# Nanobody mutations at the Gll3109 interface

The target is the Gll3109 protein from Gloeobacterales, an order of cyanobacteria.

Target sequence: MAKNKRTSQTPRQIPPGLPPVGPNRVVRLDPQAVLEAGNRVRIVDCRSASERRLMTIAGAVPFDARNFEINNPNKGVPVVCVSWLGGRSLVAAYRLAKQGYTAYDLKGGLAAWKTAGYPTIRAL

Starting nanobody (VHH): QVQLQESGGGLVQAGGSLRLSCAASGSISDFFAVTWYRQAPGKQREWVATMVNGGATDYASSVEGRFTLSRDNAKNTVYLQMNSLKPEDTAVYYCNLTDGIDDYWGQGTQVTVSS

Folding the sequences together gives this model.
């Protein structure tokens, strides 16, 4: 009996603060947009294991730079690639975009994230 | 392994121009980005411009329209053309190249813009 509701439907809503991004493209996001997206994105830490151990964003998954992949892939979830200043992660984001991910890069990297005062964790 | 050498810095009057070079040696994959950063004394390192090979080029809003990235593939060199220079552009400029696995940095080149 009930019906419709979707007549005002927009395309699948992106999380607040996330612009759309096309195939094989990468958009860089300010730290605030990434913080506000929360668990609607997967944060992908593109730095080495030792760098990640010293400091990362809670819940971030490692990028396997040798095989250009992430654990438990789910291309229905946008990824936000991070590195210290945003260089390595931008290249990683382009590689993931070519694999069919909706790919973003953290503008200014973890350095900008820290400067904004946003939380990080240390392993051990 | 990649080694980078920046050059082209110097002293210039406001309104002038400089061209920085970032020369790379070694093996570089098809997926790489070259980024210019700058750091003024007592300040944090600031992103200036990035060129992704086969992709986009992007600039900080403070330099857009004044700075231009270009590449000479035959020389494995990326250039930063800096026009309409201002005293606030004074900094050590660093070139970074990454293939997504490793970061390579040059030693930096000083740019000083007098008023």
């Amino acid at each position: 009996m009930a019906k419709n509701k979707r007549t005002s439907q927009t395309p699948r809503q992106i999380p607040p603060g996330l612009p759309p991004v096309g195939p094989n493209r990468v958009v860089r996001l300010d730290p605030q947009a990434v913080l506000e997206a929360g668990n609607r994105v997967r944060i992908v830490d593109c730095r080495s294991a030792s760098e990640r151990r010293l400091m990362t964003i809670a819940g971030a998954v490692p990028f396997d730079a040798r095989n250009f992949e992430i654990n438990n892939p789910n291309k229905g979830v946008p990824v936000v690639c991070v590195s210290w200043l945003g260089g390595r992660s931008l290249v990683a984001a382009y590689r993931l975009a070519k694999q069919g991910y909706t790919a973003y890069d953290l503008k200014g990297g973890l350095a900008a994230w820290k400067t904004a005062g946003y939380p990080t964790i240390r392993a051990l | 392994q990649v080694q980078l050498q920046e050059s082209g810095g110097g002293l210039v009057q406001a309104g002038g121009s400089l061209r920085l070079s970032c020369a790379a040696s070694g093996s570089i994959s098809d997926f790489f980005a070259v980024t210019w950063y700058r750091q003024a004394p007592g300040k944090q390192r600031e992103w200036v411009a990035t060129m992704v090979n086969g992709g986009a080029t992007d600039y900080a809003s403070s330099v857009e329209g004044r700075f231009t990235l270009s590449r000479d593939n035959a020389k494995n060199t990326v250039y930063l053309q800096m026009n309409s220079l201002k005293p606030e552009d004074t900094a050590v400029y660093y070139c970074n190249l990454t293939d997504g696995i490793d970061d390579y940095w040059g030693q930096g080149t000083q740019v000083t813009v007098s008023s």

The site centres on a target helix where Leu90, Val91, Ala92 and Tyr94 lie among the positively charged Arg88, Arg95 and Lys98. A strand contributes Arg28, and loops add Phe63, Ala65, Phe68, Leu85 and Lys107.

All structures and outcomes here come from prediction, not from measurement. Numbering is sequential along each chain, with no antibody scheme. Each variant is built on the baseline, the best design so far.

## CDR2 and CDR1 along the helix

Binder Ala56, in CDR2, only grazes target Tyr94. Mutating Ala56 to Ile is predicted to be damaging, and Ala stays. The variant cannot be placed reliably on the target, so no contacts explain the result.

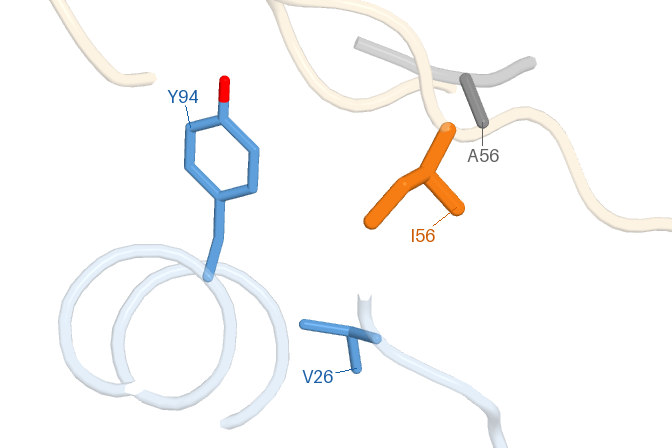
Ala56 to Ile near target Val26 and Tyr94, with the old side chain gray, the new one orange and target residues blue. The close-ups each come from a single predicted structure, whose polar contacts are dashed; the text counts only contacts that most of the models share.

Phe31 to Val changes a CDR1 residue that rests against target Arg95 and Lys98. Predicted affinity rises, and Val31 enters the baseline. It contacts target Val91 and Arg95 and makes a backbone hydrogen bond to Arg95, while binder Trp47 loses contact with target Arg28. An aliphatic side chain may fit this helix face better than a ring.

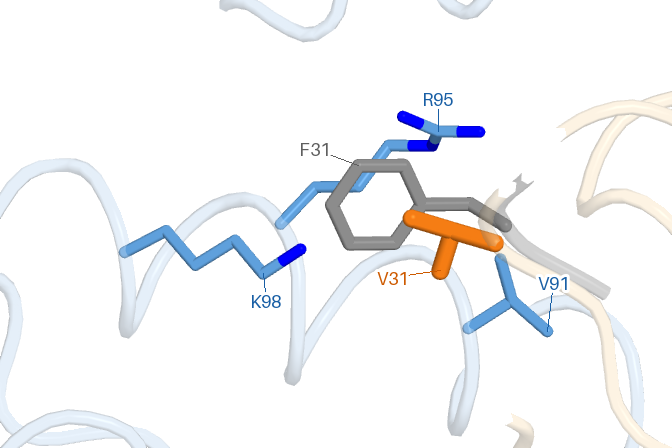
Phe31 to Val beside target Val91, Arg95 and Lys98.

## CDR3 around target Arg88

Binder Asp103 lies against target Arg88 and forms a salt bridge with it. With Asp103 to Val, predicted affinity falls sharply. No dependable binding mode emerges, plausibly because valine cannot pair with the arginine's charge.

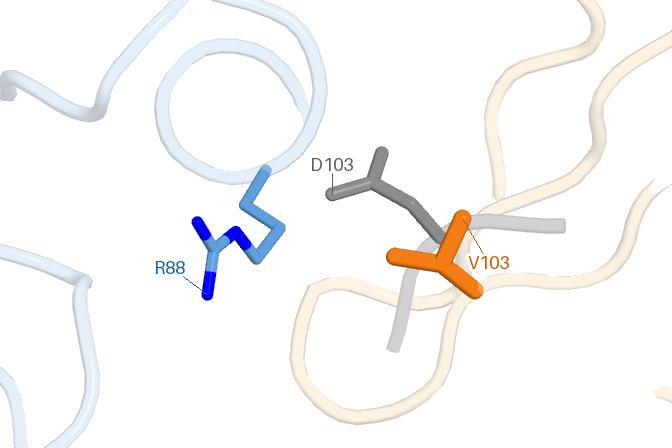
Asp103 to Val beside target Arg88.

Asp103 to Ser gives the same Arg88 partner a small polar side chain. This is also predicted to be very damaging, and the placement is uncertain. A hydroxyl apparently cannot stand in for the carboxylate, and Asp remains.

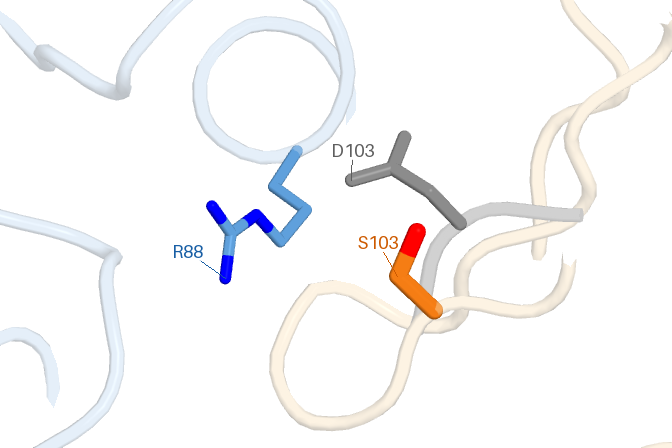
Asp103 to Ser beside target Arg88.

Asp99 to Lys reverses the charge of a binder residue in marginal contact with target Val91 and Arg95. Predicted affinity drops steeply, leaving the baseline unchanged. The complex is poorly defined, but repulsion from the arginine-rich helix is a reasonable guess.

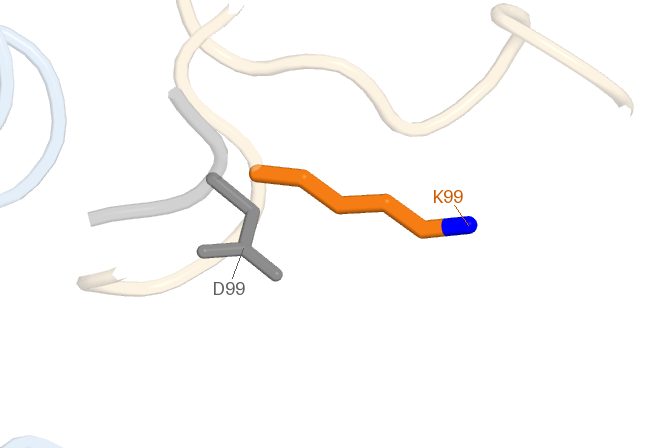
Asp99 to Lys, overlaid on the baseline's pose, with no target residue near enough to draw.

Binder Thr98 sits against target Gly87 and Arg88. Thr98 to Asp is predicted to be severely damaging and is dropped. No reliable pose results. Despite the nearby arginine, a carboxylate may be too costly to strip of water so close to the helix.

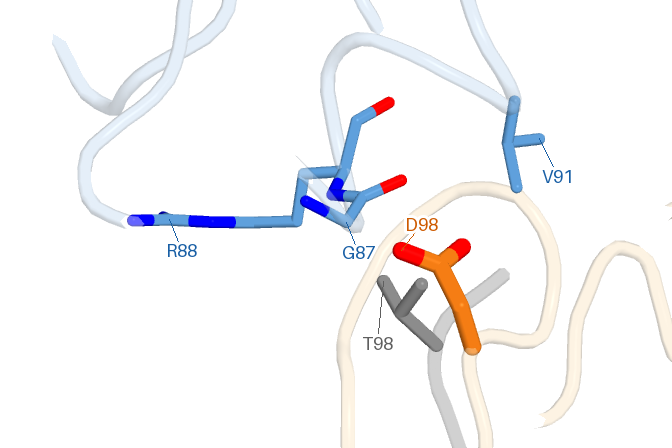
Thr98 to Asp, overlaid on the baseline's pose, with target Gly87, Arg88 and Val91.

## The helix face and its charged neighbours

Val31 to Thr swaps a methyl for a hydroxyl where the binder meets target Val91 and Arg95. Predicted affinity falls a long way, and Val stays. The variant finds no convincing placement. Since the two side chains are similar in shape, the result suggests a need for nonpolar surface.

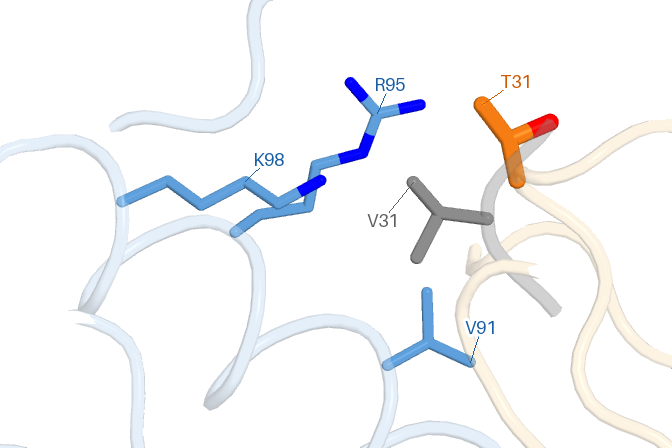
Val31 to Thr near target Val91, Arg95 and Lys98.

Ala56 to Ile returns, now on the Val31 baseline, where the alanine's backbone hydrogen-bonds to target Tyr94. This time it is predicted to be advantageous and is kept. Ile56 retains the bond and nestles against target Arg28, Leu90 and Tyr94. Binder Asp58 gains a salt bridge to target Lys107, and binder Ile101 reaches target Phe68. Only position 31 distinguishes this from the earlier attempt, so Val31 may seat the binder in a way that accommodates isoleucine.

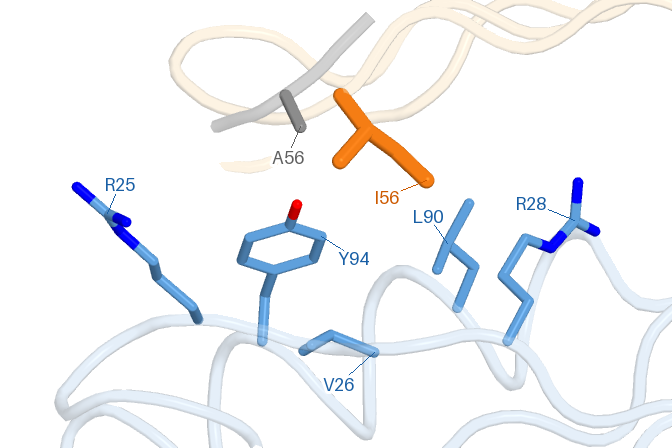
Ala56 to Ile among target Arg25, Val26, Arg28, Leu90 and Tyr94.

Asp58 to Thr in CDR2 comes with Asp99 to Asn in CDR3. Asp58 forms salt bridges with target Arg28 and Lys107, whereas Asp99 skims target Phe68, Val91 and Arg95. The pair is predicted to be highly damaging and is discarded. No trustworthy complex forms. Removing negative charge opposite a basic surface probably hurts, though neither mutation can be blamed individually.

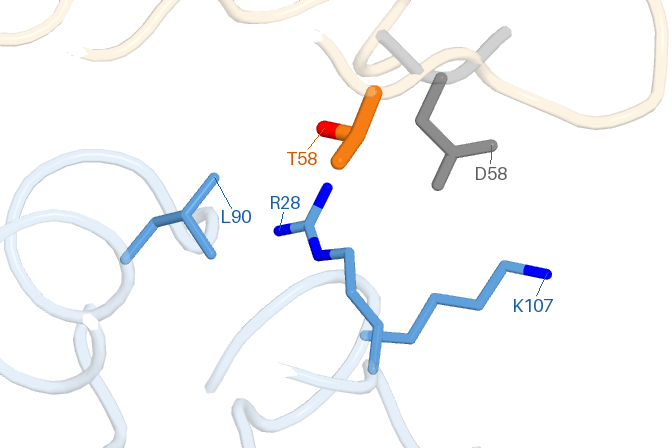
Asp58 to Thr near target Arg28, Leu90 and Lys107.

Val31 to Leu lengthens the binder side chain touching target Val91 and Arg95. Predicted affinity rises, making this the baseline. Leu31 keeps both neighbours and adds target Tyr94, although its backbone bond to Arg95 disappears. Also lost are binder Ser29's hydrogen bond to Arg95 and binder Ile101's contact with Phe68. Broader hydrophobic coverage of the helix seems to outweigh these losses.

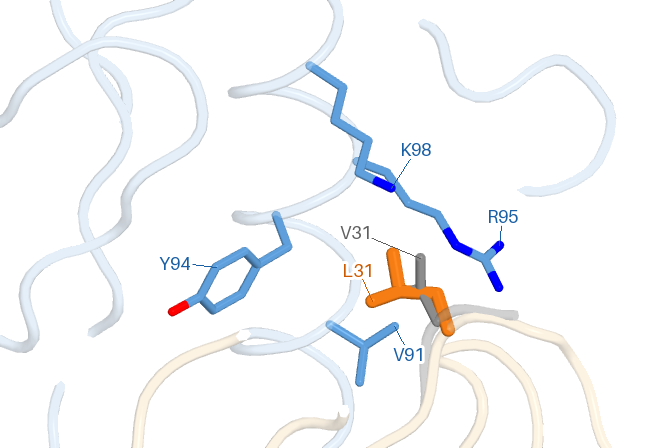
Val31 to Leu with target Val91, Tyr94, Arg95 and Lys98.

## CDR3 between the helix and the Ala65 loop

One variant combines Gly100 to Val and Ile101 to Leu. Binder Gly100 scarcely reaches target Arg88 and Val91, and Ile101 contacts target Ala65. Together the mutations are predicted to be advantageous, and both carry forward.

Val100 meets target Phe63, Ala65, Phe68, Val91 and Ala92, while Leu101 stays on Ala65. Target Arg95 gains a hydrogen bond from binder Ser29 and a salt bridge from binder Asp30, but binder Asp103 disengages from Arg88. Filling the hydrophobic space between loop and helix is a likely benefit, though neither mutation is tested alone.

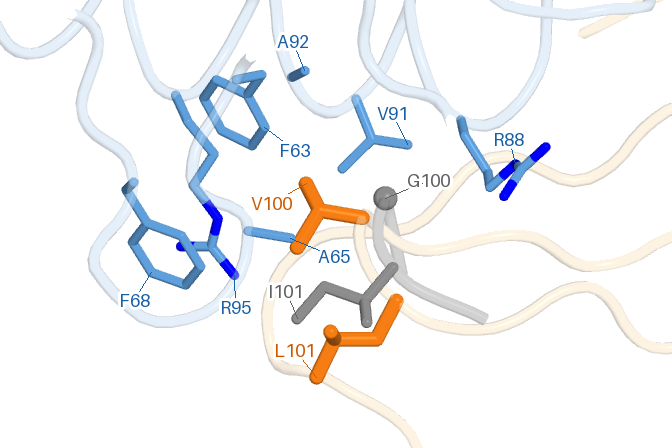
Gly100 to Val and Ile101 to Leu with target Phe63, Ala65, Phe68, Arg88, Val91, Ala92 and Arg95.

Binder Asp102 has only glancing contact with target Arg88. Asp102 to Pro brings a large fall in predicted affinity and is not kept. The pose becomes uncertain, perhaps because proline distorts CDR3 or because a negative charge is gone.

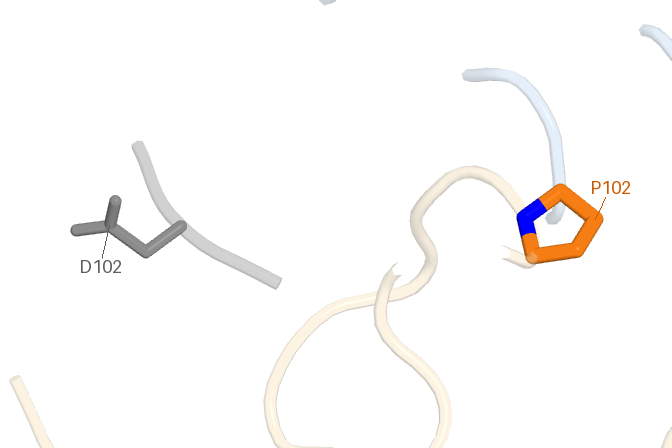
Asp102 to Pro, overlaid on the baseline's pose, with no target residue near enough to draw.

Thr98 to Ser removes a methyl from a binder residue that touches target Gly87 and Arg88 and now hydrogen-bonds to the Gly87 backbone. Predicted affinity rises, and Ser98 joins the baseline. It keeps both contacts without that bond. Binder Asp103 recovers its contact and salt bridge with Arg88, while binder Ser29 loses its bond to Arg95. A smaller neutral residue may let CDR3 settle more comfortably.

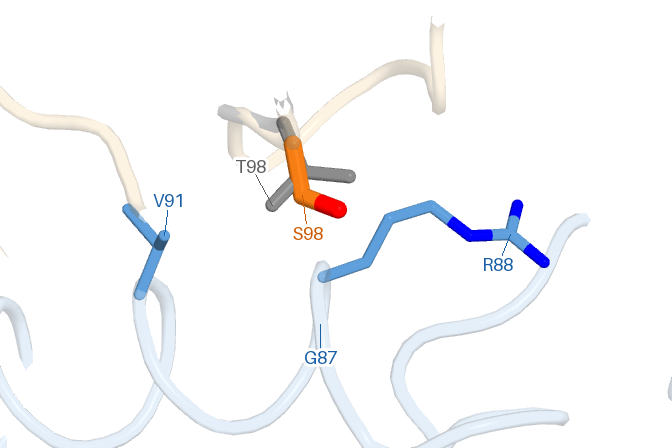
Thr98 to Ser beside target Gly87, Arg88 and Val91.

Leu101 to Gln puts an amide where the binder leans on target Ala65. The mutation is predicted to be damaging, so Leu remains. Gln101 makes a backbone hydrogen bond to target Arg88, and binder Ile56 and Asp58 regain contacts with target Tyr94 and Arg28, respectively. However, both Gln101 and Val100 leave Ala65, and that lost nonpolar contact probably matters more.

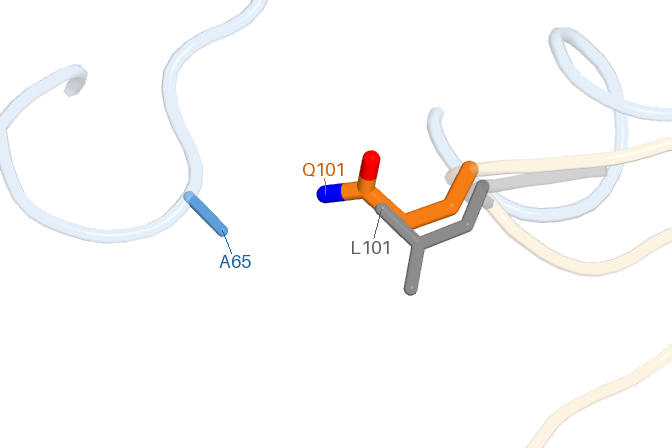
Leu101 to Gln near target Ala65.

## CDR1 and CDR3 near target Val91 and Arg95

Phe32 to Tyr adds a hydroxyl to a CDR1 ring that just brushes target Val91. It is predicted to be tolerated, with essentially no change, and the baseline keeps Phe. Tyr32 is equally peripheral, which may explain the result, although binder Asp58 regains its salt bridge to target Arg28.

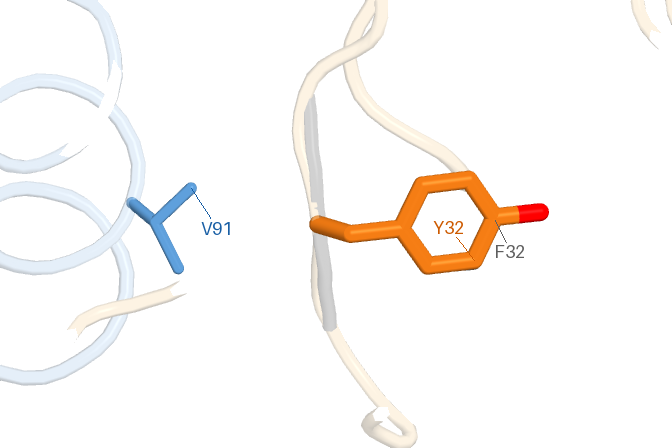
Phe32 to Tyr near target Val91.

Ser29 to Arg is paired with Asp99 to Glu. Both binder residues make only faint contact, Ser29 with target Arg95 and Asp99 with target Arg88 and Val91. Predicted affinity falls heavily, and neither is kept. Arg29 finds no stable partner and Glu99 stays marginal. Binder Asp30 loses its Arg95 salt bridge and Val100 leaves target Ala65 and Ala92, although Ile56 and Asp58 regain their Tyr94 and Arg28 contacts. Positive charge near Arg95 or a longer side chain in CDR3 could be responsible.

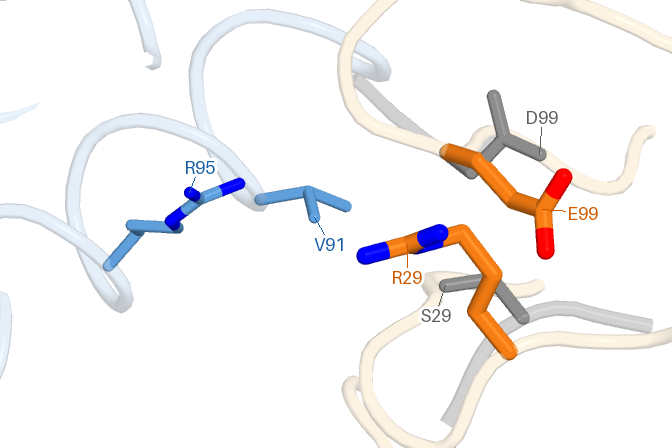
Ser29 to Arg and Asp99 to Glu with target Val91 and Arg95.

## The whole interface

The best design carries Phe31 to Leu, Ala56 to Ile, Thr98 to Ser, Gly100 to Val and Ile101 to Leu. Its predicted affinity is far above the start's, and its interface is modelled with confidence.

Final sequence: QVQLQESGGGLVQAGGSLRLSCAASGSISDLFAVTWYRQAPGKQREWVATMVNGGITDYASSVEGRFTLSRDNAKNTVYLQMNSLKPEDTAVYYCNLSDVLDDYWGQGTQVTVSS

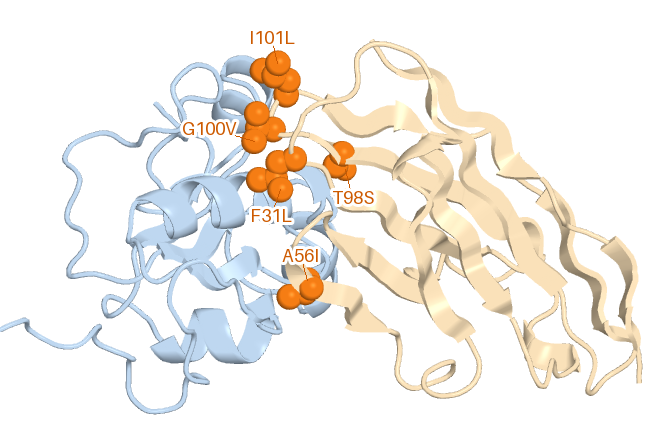
The final complex, with the target pale blue, the binder pale orange and side chains that differ from the start as orange spheres.

The predictions favor aliphatic binder side chains around the target helix: Leu31 against Val91, Tyr94 and Arg95, Val52 and Ile56 against Leu90, and Val100 with Leu101 toward the Ala65 loop. Ile56 helps only after Phe31 is replaced. Position 98 does best small and neutral, and framework Trp105 covers target Leu85.

Around these contacts, the predictions favor acidic residues, with binder Asp30, Asp58 and Asp103 pairing with target Arg95, Lys107 and Arg88, respectively. They disfavor polar replacements at binder positions 31 and 101, Asp at 98, Lys at 99, Pro at 102 and loss of the carboxylate at 103.